The binder covers a mostly helical surface of its target, where nonpolar side chains lie among charged ones and a loop runs along one edge. The target is an ATPase with chaperone activity from Burkholderiales, or possibly one domain of it, and the binder is a nanobody.

Target: MSDSQIHLPPSFVAVHTPPGRLRPLMGWAELVQRHECCEDMAQMLVEPAAQILVRLGIAEHDVLNKVWVGLSDGEVRLSEAEGRWVVCRLAELLQWPVPAGIADGVPVNGEASRG

Starting nanobody: QVQLQESGGGLVQPGGSLRLSCAASGSISDRKARGWYRQTPGNQRELVATIVFDELTLYADSLKGRFTISRENAENTVYLQMNSLKPEDTAIYYCKYIQSTSSGYYYSYWGQGTQVTVSS

Predicted structure:
Amino acid sequence: MSDSQIHLPPSFVAVHTPPGRLRPLMGWAELVQRHECCEDMAQMLVEPAAQILVRLGIAEHDVLNKVWVGLSDGEVRLSEAEGRWVVCRLAELLQWPVPAGIADGVPVNGEASRG
Amino acid sequence: QVQLQESGGGLVQPGGSLRLSCAASGSISDRKARGWYRQTPGNQRELVATIVFDELTLYADSLKGRFTISRENAENTVYLQMNSLKPEDTAIYYCKYIQSTSSGYYYSYWGQGTQVTVSS
């Protein structure tokens, strides 16, 4: 039962809660710190992503894919699941649709079926 | 507070190279994005390149590998290497920092700008 209210997005809690478990793999304080890191990254990407869209005249999903590739190629200290969360959060902040391939690790409830 | 000191601009011939530097001092956070923007008269500043958390690099693709952003963390310095310069690269180049606080706010800081002029 919940002892205190922690306002972490359910999508982020799911990043660290493997299928079949009821609780995340890490304690509350660490989960909050990981979420702050991922949220900060998404927030700092908003303006660059918007500029790339306008400047290159490419589709929103192409910009999101460039971010995803960058998260995958560099010495980024995010897990794959955290990286997907960042891209999805970035899309949410920009009000852009997320490509299905990037969202595969994020639960979908009652909408389109998983591909 | 963060202070930014830009250097490395100047006049260069087409096809030439320049390396811009931006040294940051003050209260520097680990959670930051650093980047280069440029501006021509009558236009808004536009992104050239950014590096987020010193890990994720994004470029305006119109620069097609001519420009490279890099950093030197021991001196809190970010660089822009500009190769194969063209007259259309003539602009004021600005360094930008964005960093977060522990309270979740984001602060932006701009350098004073450095002129890059590529003679036609």

All structures and binding outcomes here are computational estimates, and none has been measured. Numbering runs sequentially along each chain, not by an antibody scheme. Each step mutates the parent, meaning the best binder so far.

## Step 1: Positions 33 and 54

Could A to I at position 33 and D to L at position 54 give the binder a tighter hold on the target? No, the predicted hold is far looser.

In the parent, A33 of CDR1 rests against target M44, while D54 of CDR2 has no consistent partner. The variant cannot be placed reliably. A branched isoleucine may crowd M44, though the two mutations cannot be judged separately.

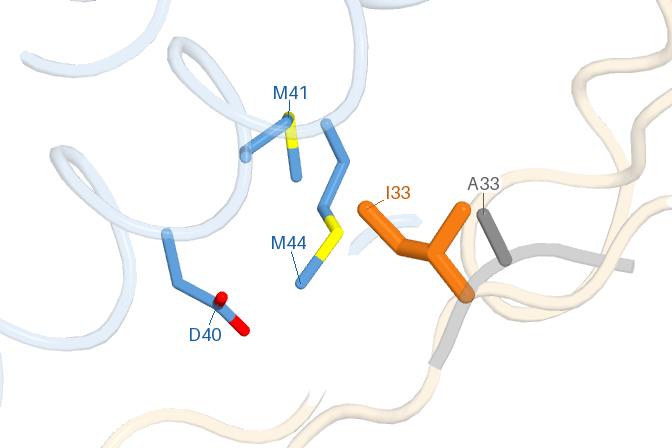
A to I at position 33 near target D40, M41 and M44, with the old side chain gray, the new one orange and target residues blue. In every panel, a dashed line is a polar contact in that particular model; the discussion ignores those that don't recur across predictions.

## Step 2: Positions 56 and 106

True or false: L to E at position 56 with Y to K at position 106 would favor binding. False; it is predicted to disfavor binding strongly.

Binder L56 lies against target L45, G70 and L71. Y106, in CDR3, hydrogen-bonds to target D40 and leans on Q43 and M44. No dependable pose emerges, plausibly because charged side chains replace that nonpolar and aromatic packing poorly.

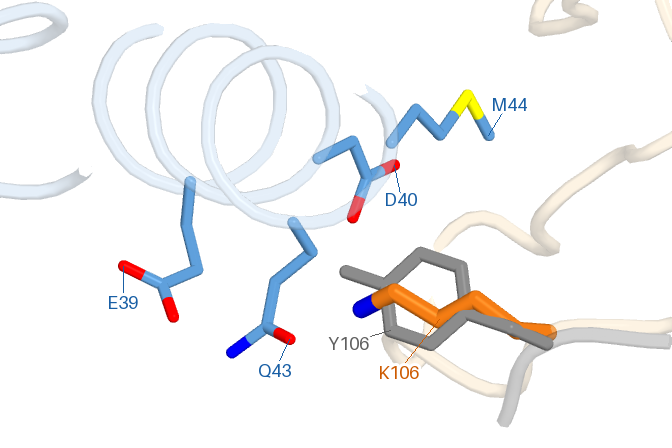
Y to K at position 106, overlaid on the parent's pose, near target D40, Q43 and M44.

## Step 3: Positions 52 and 106

After V to T at position 52 and Y to L at position 106, does the binder bind more or less avidly? Much less avidly, the prediction suggests.

The parent's V52 touches target M44 and L45, and threonine is similar in shape. Leucine at 106 lacks both the ring and the hydroxyl of tyrosine, which may explain why the variant finds no settled position.

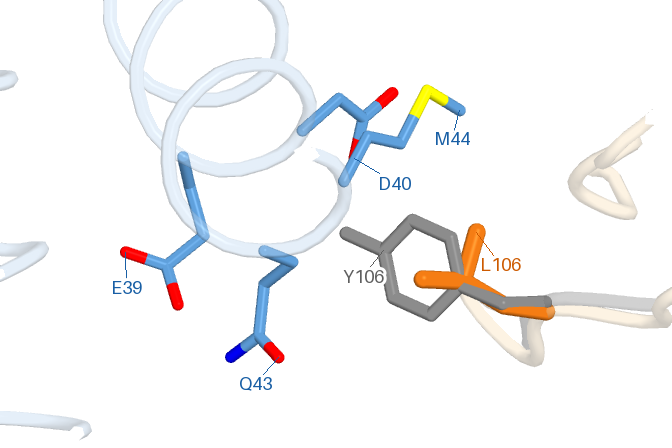
Y to L at position 106, overlaid on the parent's pose, beside target D40, Q43 and M44.

## Step 4: Positions 53, 56, 100 and 106

True or false: a variant with F to S at position 53, L to M at 56, S to K at 100 and Y to S at 106 binds less tightly than the parent. True, far less tightly by prediction.

Binder F53 covers target C37, D40, M41 and M44, and S100 hydrogen-bonds to D40. The variant has no reliable pose. Trading two rings for serines probably strips away much of the packing, though the other mutations may contribute.

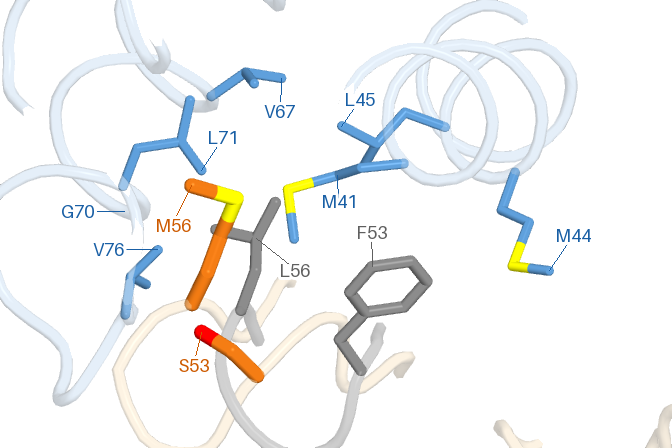
L to M at position 56 and F to S at 53, overlaid on the parent's pose, near target M41, M44, L45 and L71.

## Step 5: Positions 33 and 106

After A to I at position 33 and Y to L at position 106, how well does the binder bind? Probably far less well than before.

Both original side chains meet target M44, and the variant's placement is uncertain. Being hydrophobic is apparently not enough here; shape, or the hydrogen bond to target D40, may matter too.

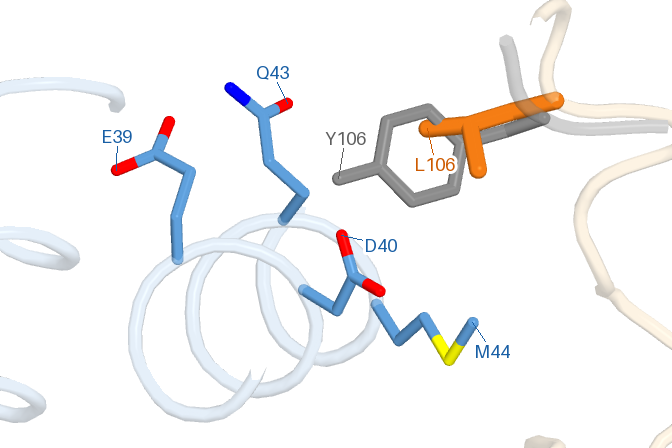
Y to L at position 106, overlaid on the parent's pose, with target E39, D40, Q43 and M44.

## Step 6: Positions 32, 33, 52 and 55

Would K to N at position 32, A to M at 33, V to T at 52 and E to G at 55 be expected to raise or lower binding? Lower it sharply, most likely.

Binder K32 only grazes target M44, whereas E55 touches target V76 and forms a salt bridge with R77. Glycine cannot make that bridge, and methionine at 33 may crowd M44. Without a trustworthy pose, the cause stays open.

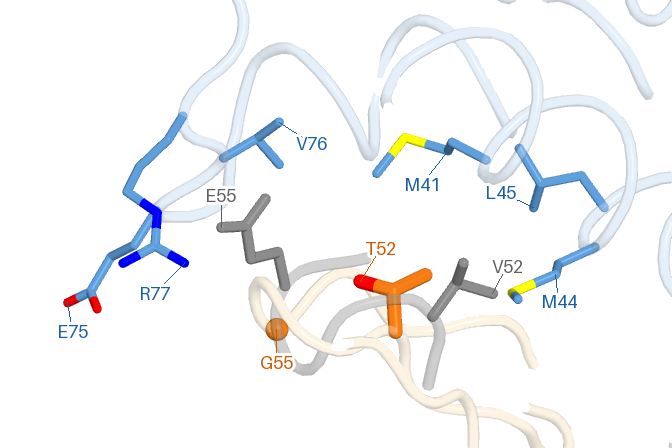
E to G at position 55 and V to T at 52, overlaid on the parent's pose, near target M44, L45, V76 and R77.

## Step 7: Positions 50, 98, 100 and 106

Could T to V at position 50, I to L at 98, S to F at 100 and Y to V at 106 tighten the hold? No, the modelled hold is much looser.

The parent's T50 meets target P48, and I98 brushes M44. The new side chains at 100 and 106 cannot hydrogen-bond to target D40, a possible reason that no convincing complex forms.

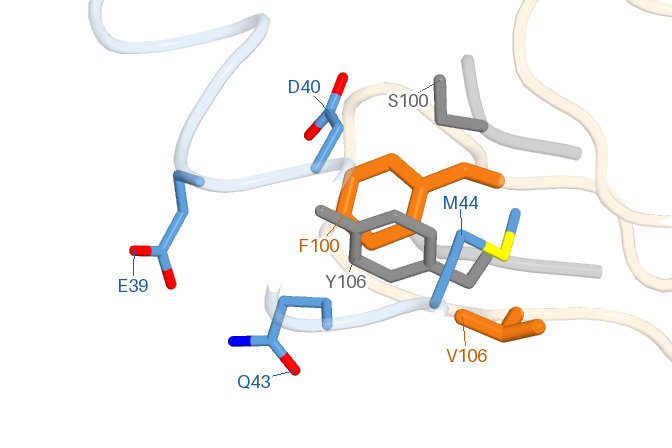
S to F at position 100 and Y to V at 106 near target D40, Q43 and M44.

## Step 8: Positions 98 and 101

True or false: I to L at position 98 with T to I at position 101 would favor binding. True, according to the prediction, and this variant becomes the parent.

Where I98 only brushed target M44, L98 sits against it. Leucine branches farther from the backbone, which may suit the reach. Position 101 makes no lasting contact before or after, so L98 is the likelier contributor, though it is not tested alone. The gain comes despite binder E55 losing its salt bridge to target R77.

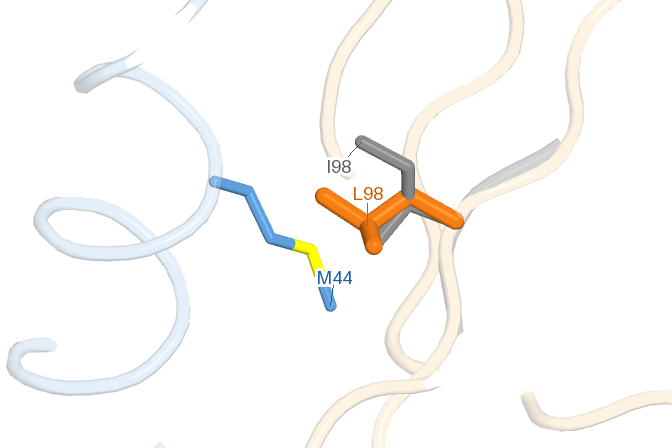
I to L at position 98 beside target M44.

## Step 9: Positions 32, 52, 54 and 107

After K to N at position 32, V to T at 52, D to L at 54 and Y to A at 107, does the binder bind more or less avidly? More avidly, the prediction suggests, and all four mutations carry forward.

Binder D54 had no regular partner, but L54 nestles against target M41, V76 and L78, a nonpolar patch that should suit leucine better than aspartate. Position 52 keeps target M41 and trades M44 for L45. Position 32 still grazes M44, and 107 has no steady contact. Binder R31 lets go of target C37, and E55 of E75 and V76.

L54 is the most plausible source of the gain, but it is not isolated. Its presence here also casts suspicion on I33 in step 1.

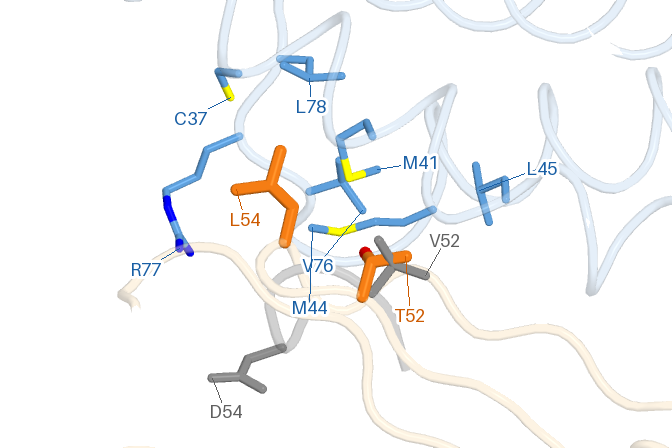
V to T at position 52 and D to L at 54 near target M41, L45, V76 and L78.

## Step 10: Positions 50 and 54

True or false: a variant with T to L at position 50 and L to V at 54 binds less tightly than the parent. True, and the predicted loss is large.

The variant has no secure placement. Valine may be too short to span target M41, V76 and L78, or leucine too bulky where binder T50 meets target P48.

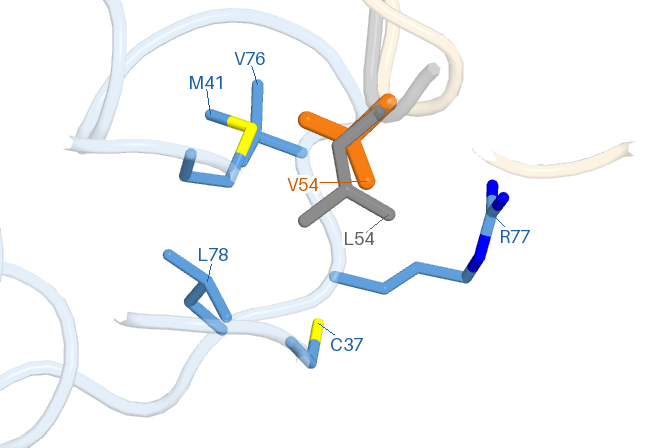
L to V at position 54, overlaid on the parent's pose, near target M41, V76 and L78.

## Step 11: Positions 33, 57, 101 and 106

After A to I at position 33, T to K at 57, I to T at 101 and Y to L at 106, how well does the binder bind? Probably far less well.

Binder T57 and I101 make no stable contact. The other two mutations repeat step 5, again leaving the pose unresolved, so disturbance around target D40 and M44 is the likelier cause.

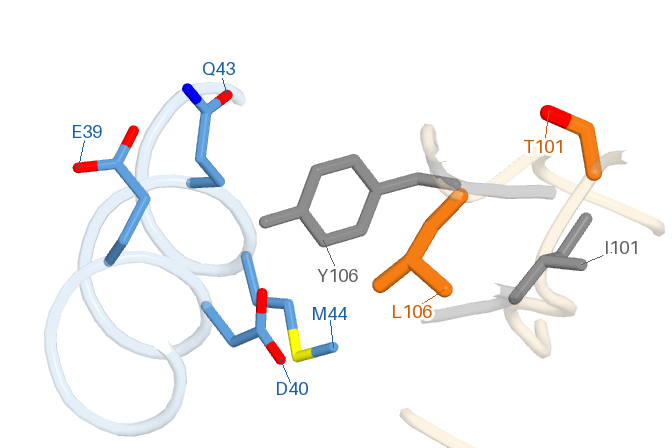
Y to L at position 106 and I to T at 101, overlaid on the parent's pose, near target D40, Q43 and M44.

## Step 12: Positions 33, 52, 58 and 59

Would A to F at position 33, T to F at 52, L to F at 58 and Y to L at 59 be expected to raise or lower binding? Lower it greatly, most likely.

Binder A33, T52 and L58 already fit against target M41, M44, L45 and V67, while Y59 skims I52. Three added rings may overfill this surface, and no credible pose results.

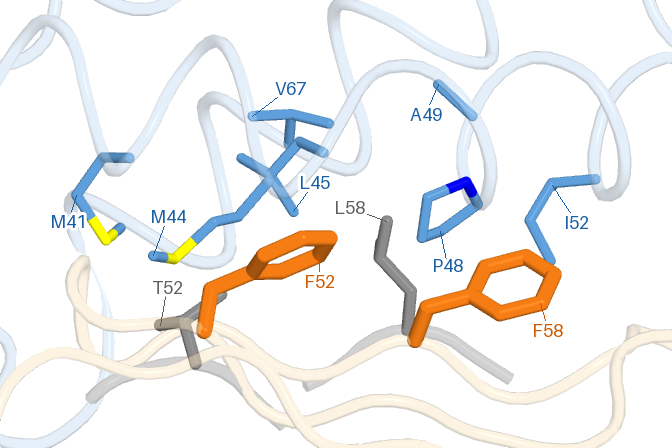
L to F at position 58 and T to F at 52, overlaid on the parent's pose, near target M41, L45 and V67.

## Step 13: Positions 31 and 98

Could R to I at position 31 and L to K at position 98 give a tighter hold? No, a far looser one is predicted.

Binder R31 forms salt bridges with target E36 and D40, which isoleucine cannot do. Lysine brings charge to where L98 meets target M44. Either could explain the lack of a defined pose.

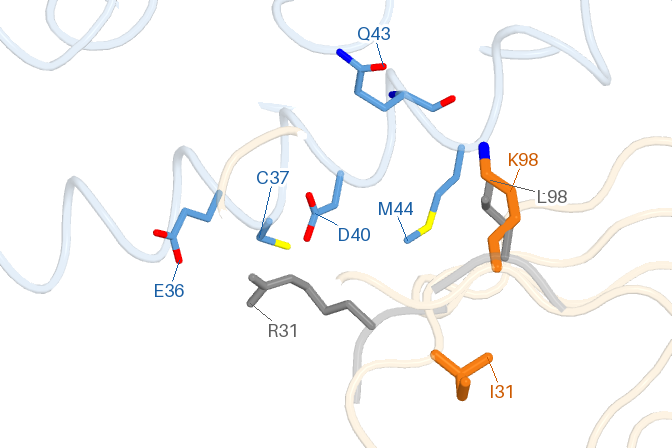
L to K at position 98 and R to I at 31, overlaid on the parent's pose, near target E36, D40 and M44.

## Step 14: Positions 31 and 98 again

True or false: R to S at position 31 with L to T at position 98 would favor binding. False; predicted binding falls steeply.

Again the binder cannot be positioned with confidence. Serine lacks the charge and length to pair with target E36 and D40 as arginine does, and threonine offers target M44 less nonpolar surface.

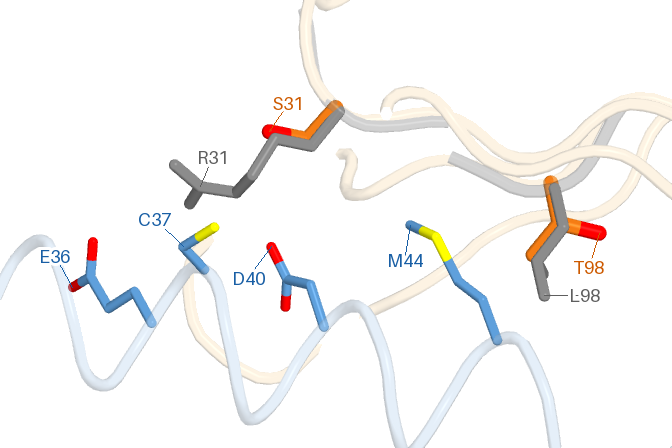
R to S at position 31 and L to T at 98, overlaid on the parent's pose, near target E36, D40 and M44.

## Step 15: Positions 53 and 54

After F to W at position 53 and L to D at position 54, does the binder bind more or less avidly? Far less avidly, by prediction.

No reliable pose remains. Restoring aspartate presumably gives up the packing with target M41, V76 and L78. Earlier parents docked with D54, however, so tryptophan may also fit poorly over target C37 and M41.

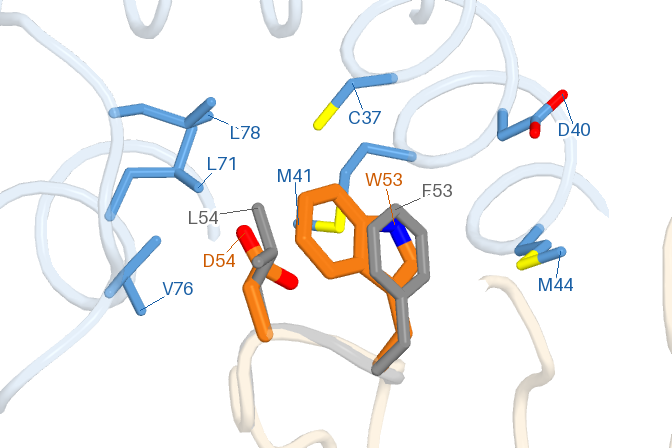
L to D at position 54 and F to W at 53, overlaid on the parent's pose, near target C37, M41, V76 and L78.

## Step 16: Positions 53 and 56

True or false: a variant with F to Y at position 53 and L to N at 56 binds less tightly than the parent. True, as modelled.

The binder shifts. Y53 leaves phenylalanine's site to touch target Q33 and hydrogen-bond to E36. N56 abandons target M41, L45, G70 and L71 for L78 and a hydrogen bond to the V76 backbone. Framework Y37 loses target E47. The new bonds apparently do not repay these losses.

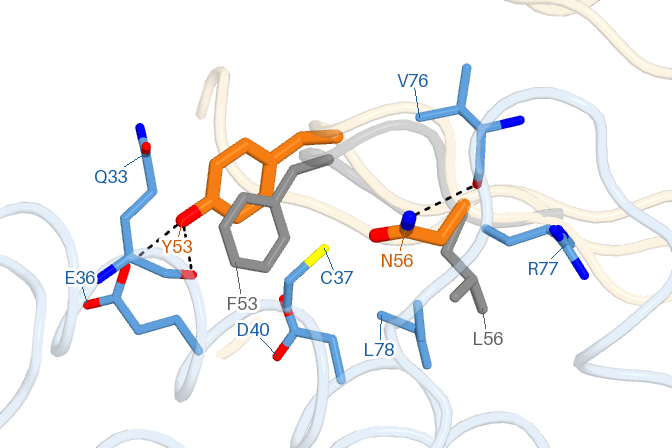
L to N at position 56 and F to Y at 53, with the parent overlaid on the new pose, near target Q33, E36, V76 and L78.

## Step 17: Positions 32, 53, 56 and 106

After N to V at position 32, F to K at 53, L to V at 56 and Y to N at 106, how well does the binder bind? Probably less well than before.

In a displaced pose, K53 hydrogen-bonds to target Q33 and forms a salt bridge with E36, which binder R31 loses. V56 moves to target C37 and L78, N106 only hydrogen-bonds to Q43, and V32 grazes D40. Polar contacts again seem a poor exchange for the original packing.

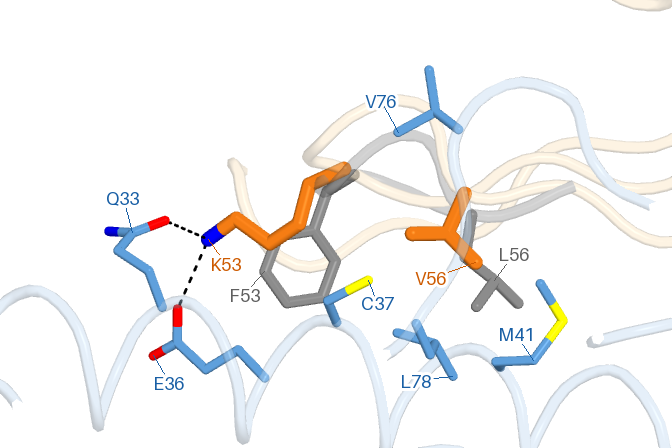
L to V at position 56 and F to K at 53, with the parent overlaid on the new pose, near target Q33, E36, C37 and L78.

## Step 18: Positions 50 and 53

Would T to L at position 50 and F to W at position 53 be expected to raise or lower binding? Lower it substantially, most likely.

Position 50 moves from target P48 to M41, M44 and L45, while W53 reaches Q33 and C37. The extra bulk may be what shifts the binder, breaking R31's salt bridge to target D40 and Y37's hydrogen bond to target E47.

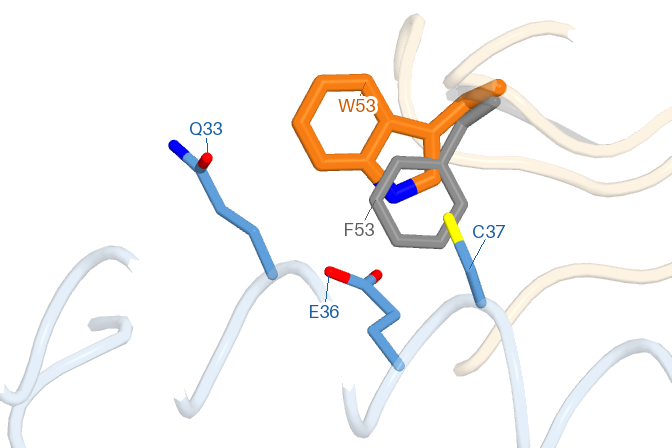
F to W at position 53, with the parent overlaid on the new pose, near target Q33, E36 and C37.

## Step 19: Positions 50 and 52

Could T to L at position 50 and T to F at position 52 tighten the hold? No, the computed hold is far looser.

Binder L50 meets target M44 instead of P48, and F52 lies across D40, M41 and M44, where F53 sat. The pose slides, and the same bonds from binder R31 and Y37 break. Larger residues here seem to dislodge the binder.

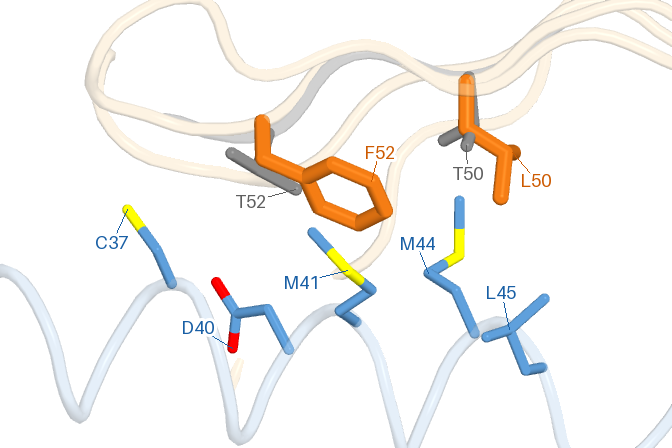
T to F at position 52 and T to L at 50, with the parent overlaid on the new pose, near target D40, M41 and M44.

## What the predictions favor

The best design is that of step 9, predicted to bind far better than the start. It carries N32, T52, L54, L98, I101 and A107.

Final nanobody: QVQLQESGGGLVQPGGSLRLSCAASGSISDRNARGWYRQTPGNQRELVATITFLELTLYADSLKGRFTISRENAENTVYLQMNSLKPEDTAIYYCKYLQSISSGYYASYWGQGTQVTVSS

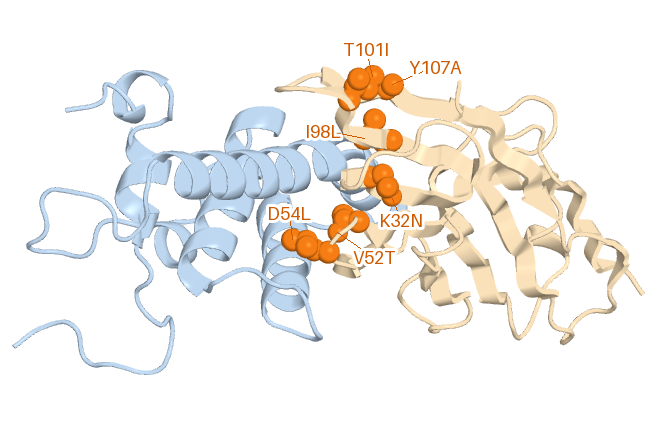
The whole final complex, with the target pale blue, the binder pale orange and side chains that differ from the start as orange spheres.

The predictions favor close-fitting nonpolar cover over target M41, M44 and L45, extending to V67, L71, V76 and L78. The binder supplies it with phenylalanine at 53 and leucines at 54, 56, 58 and 98, alongside small residues at 33, 50 and 52.

Around that core, they favor partners for the target's charges: binder R31 for E36 and D40, Y106 for D40, and framework Y37 and E46 for E47 and R55 respectively. The framework positions are never varied.

They disfavor added bulk at binder positions 33, 50 and 52, and replacement of R31, F53, L54, L56, L98 or Y106. Since every step combines mutations, each single-position preference remains an inference.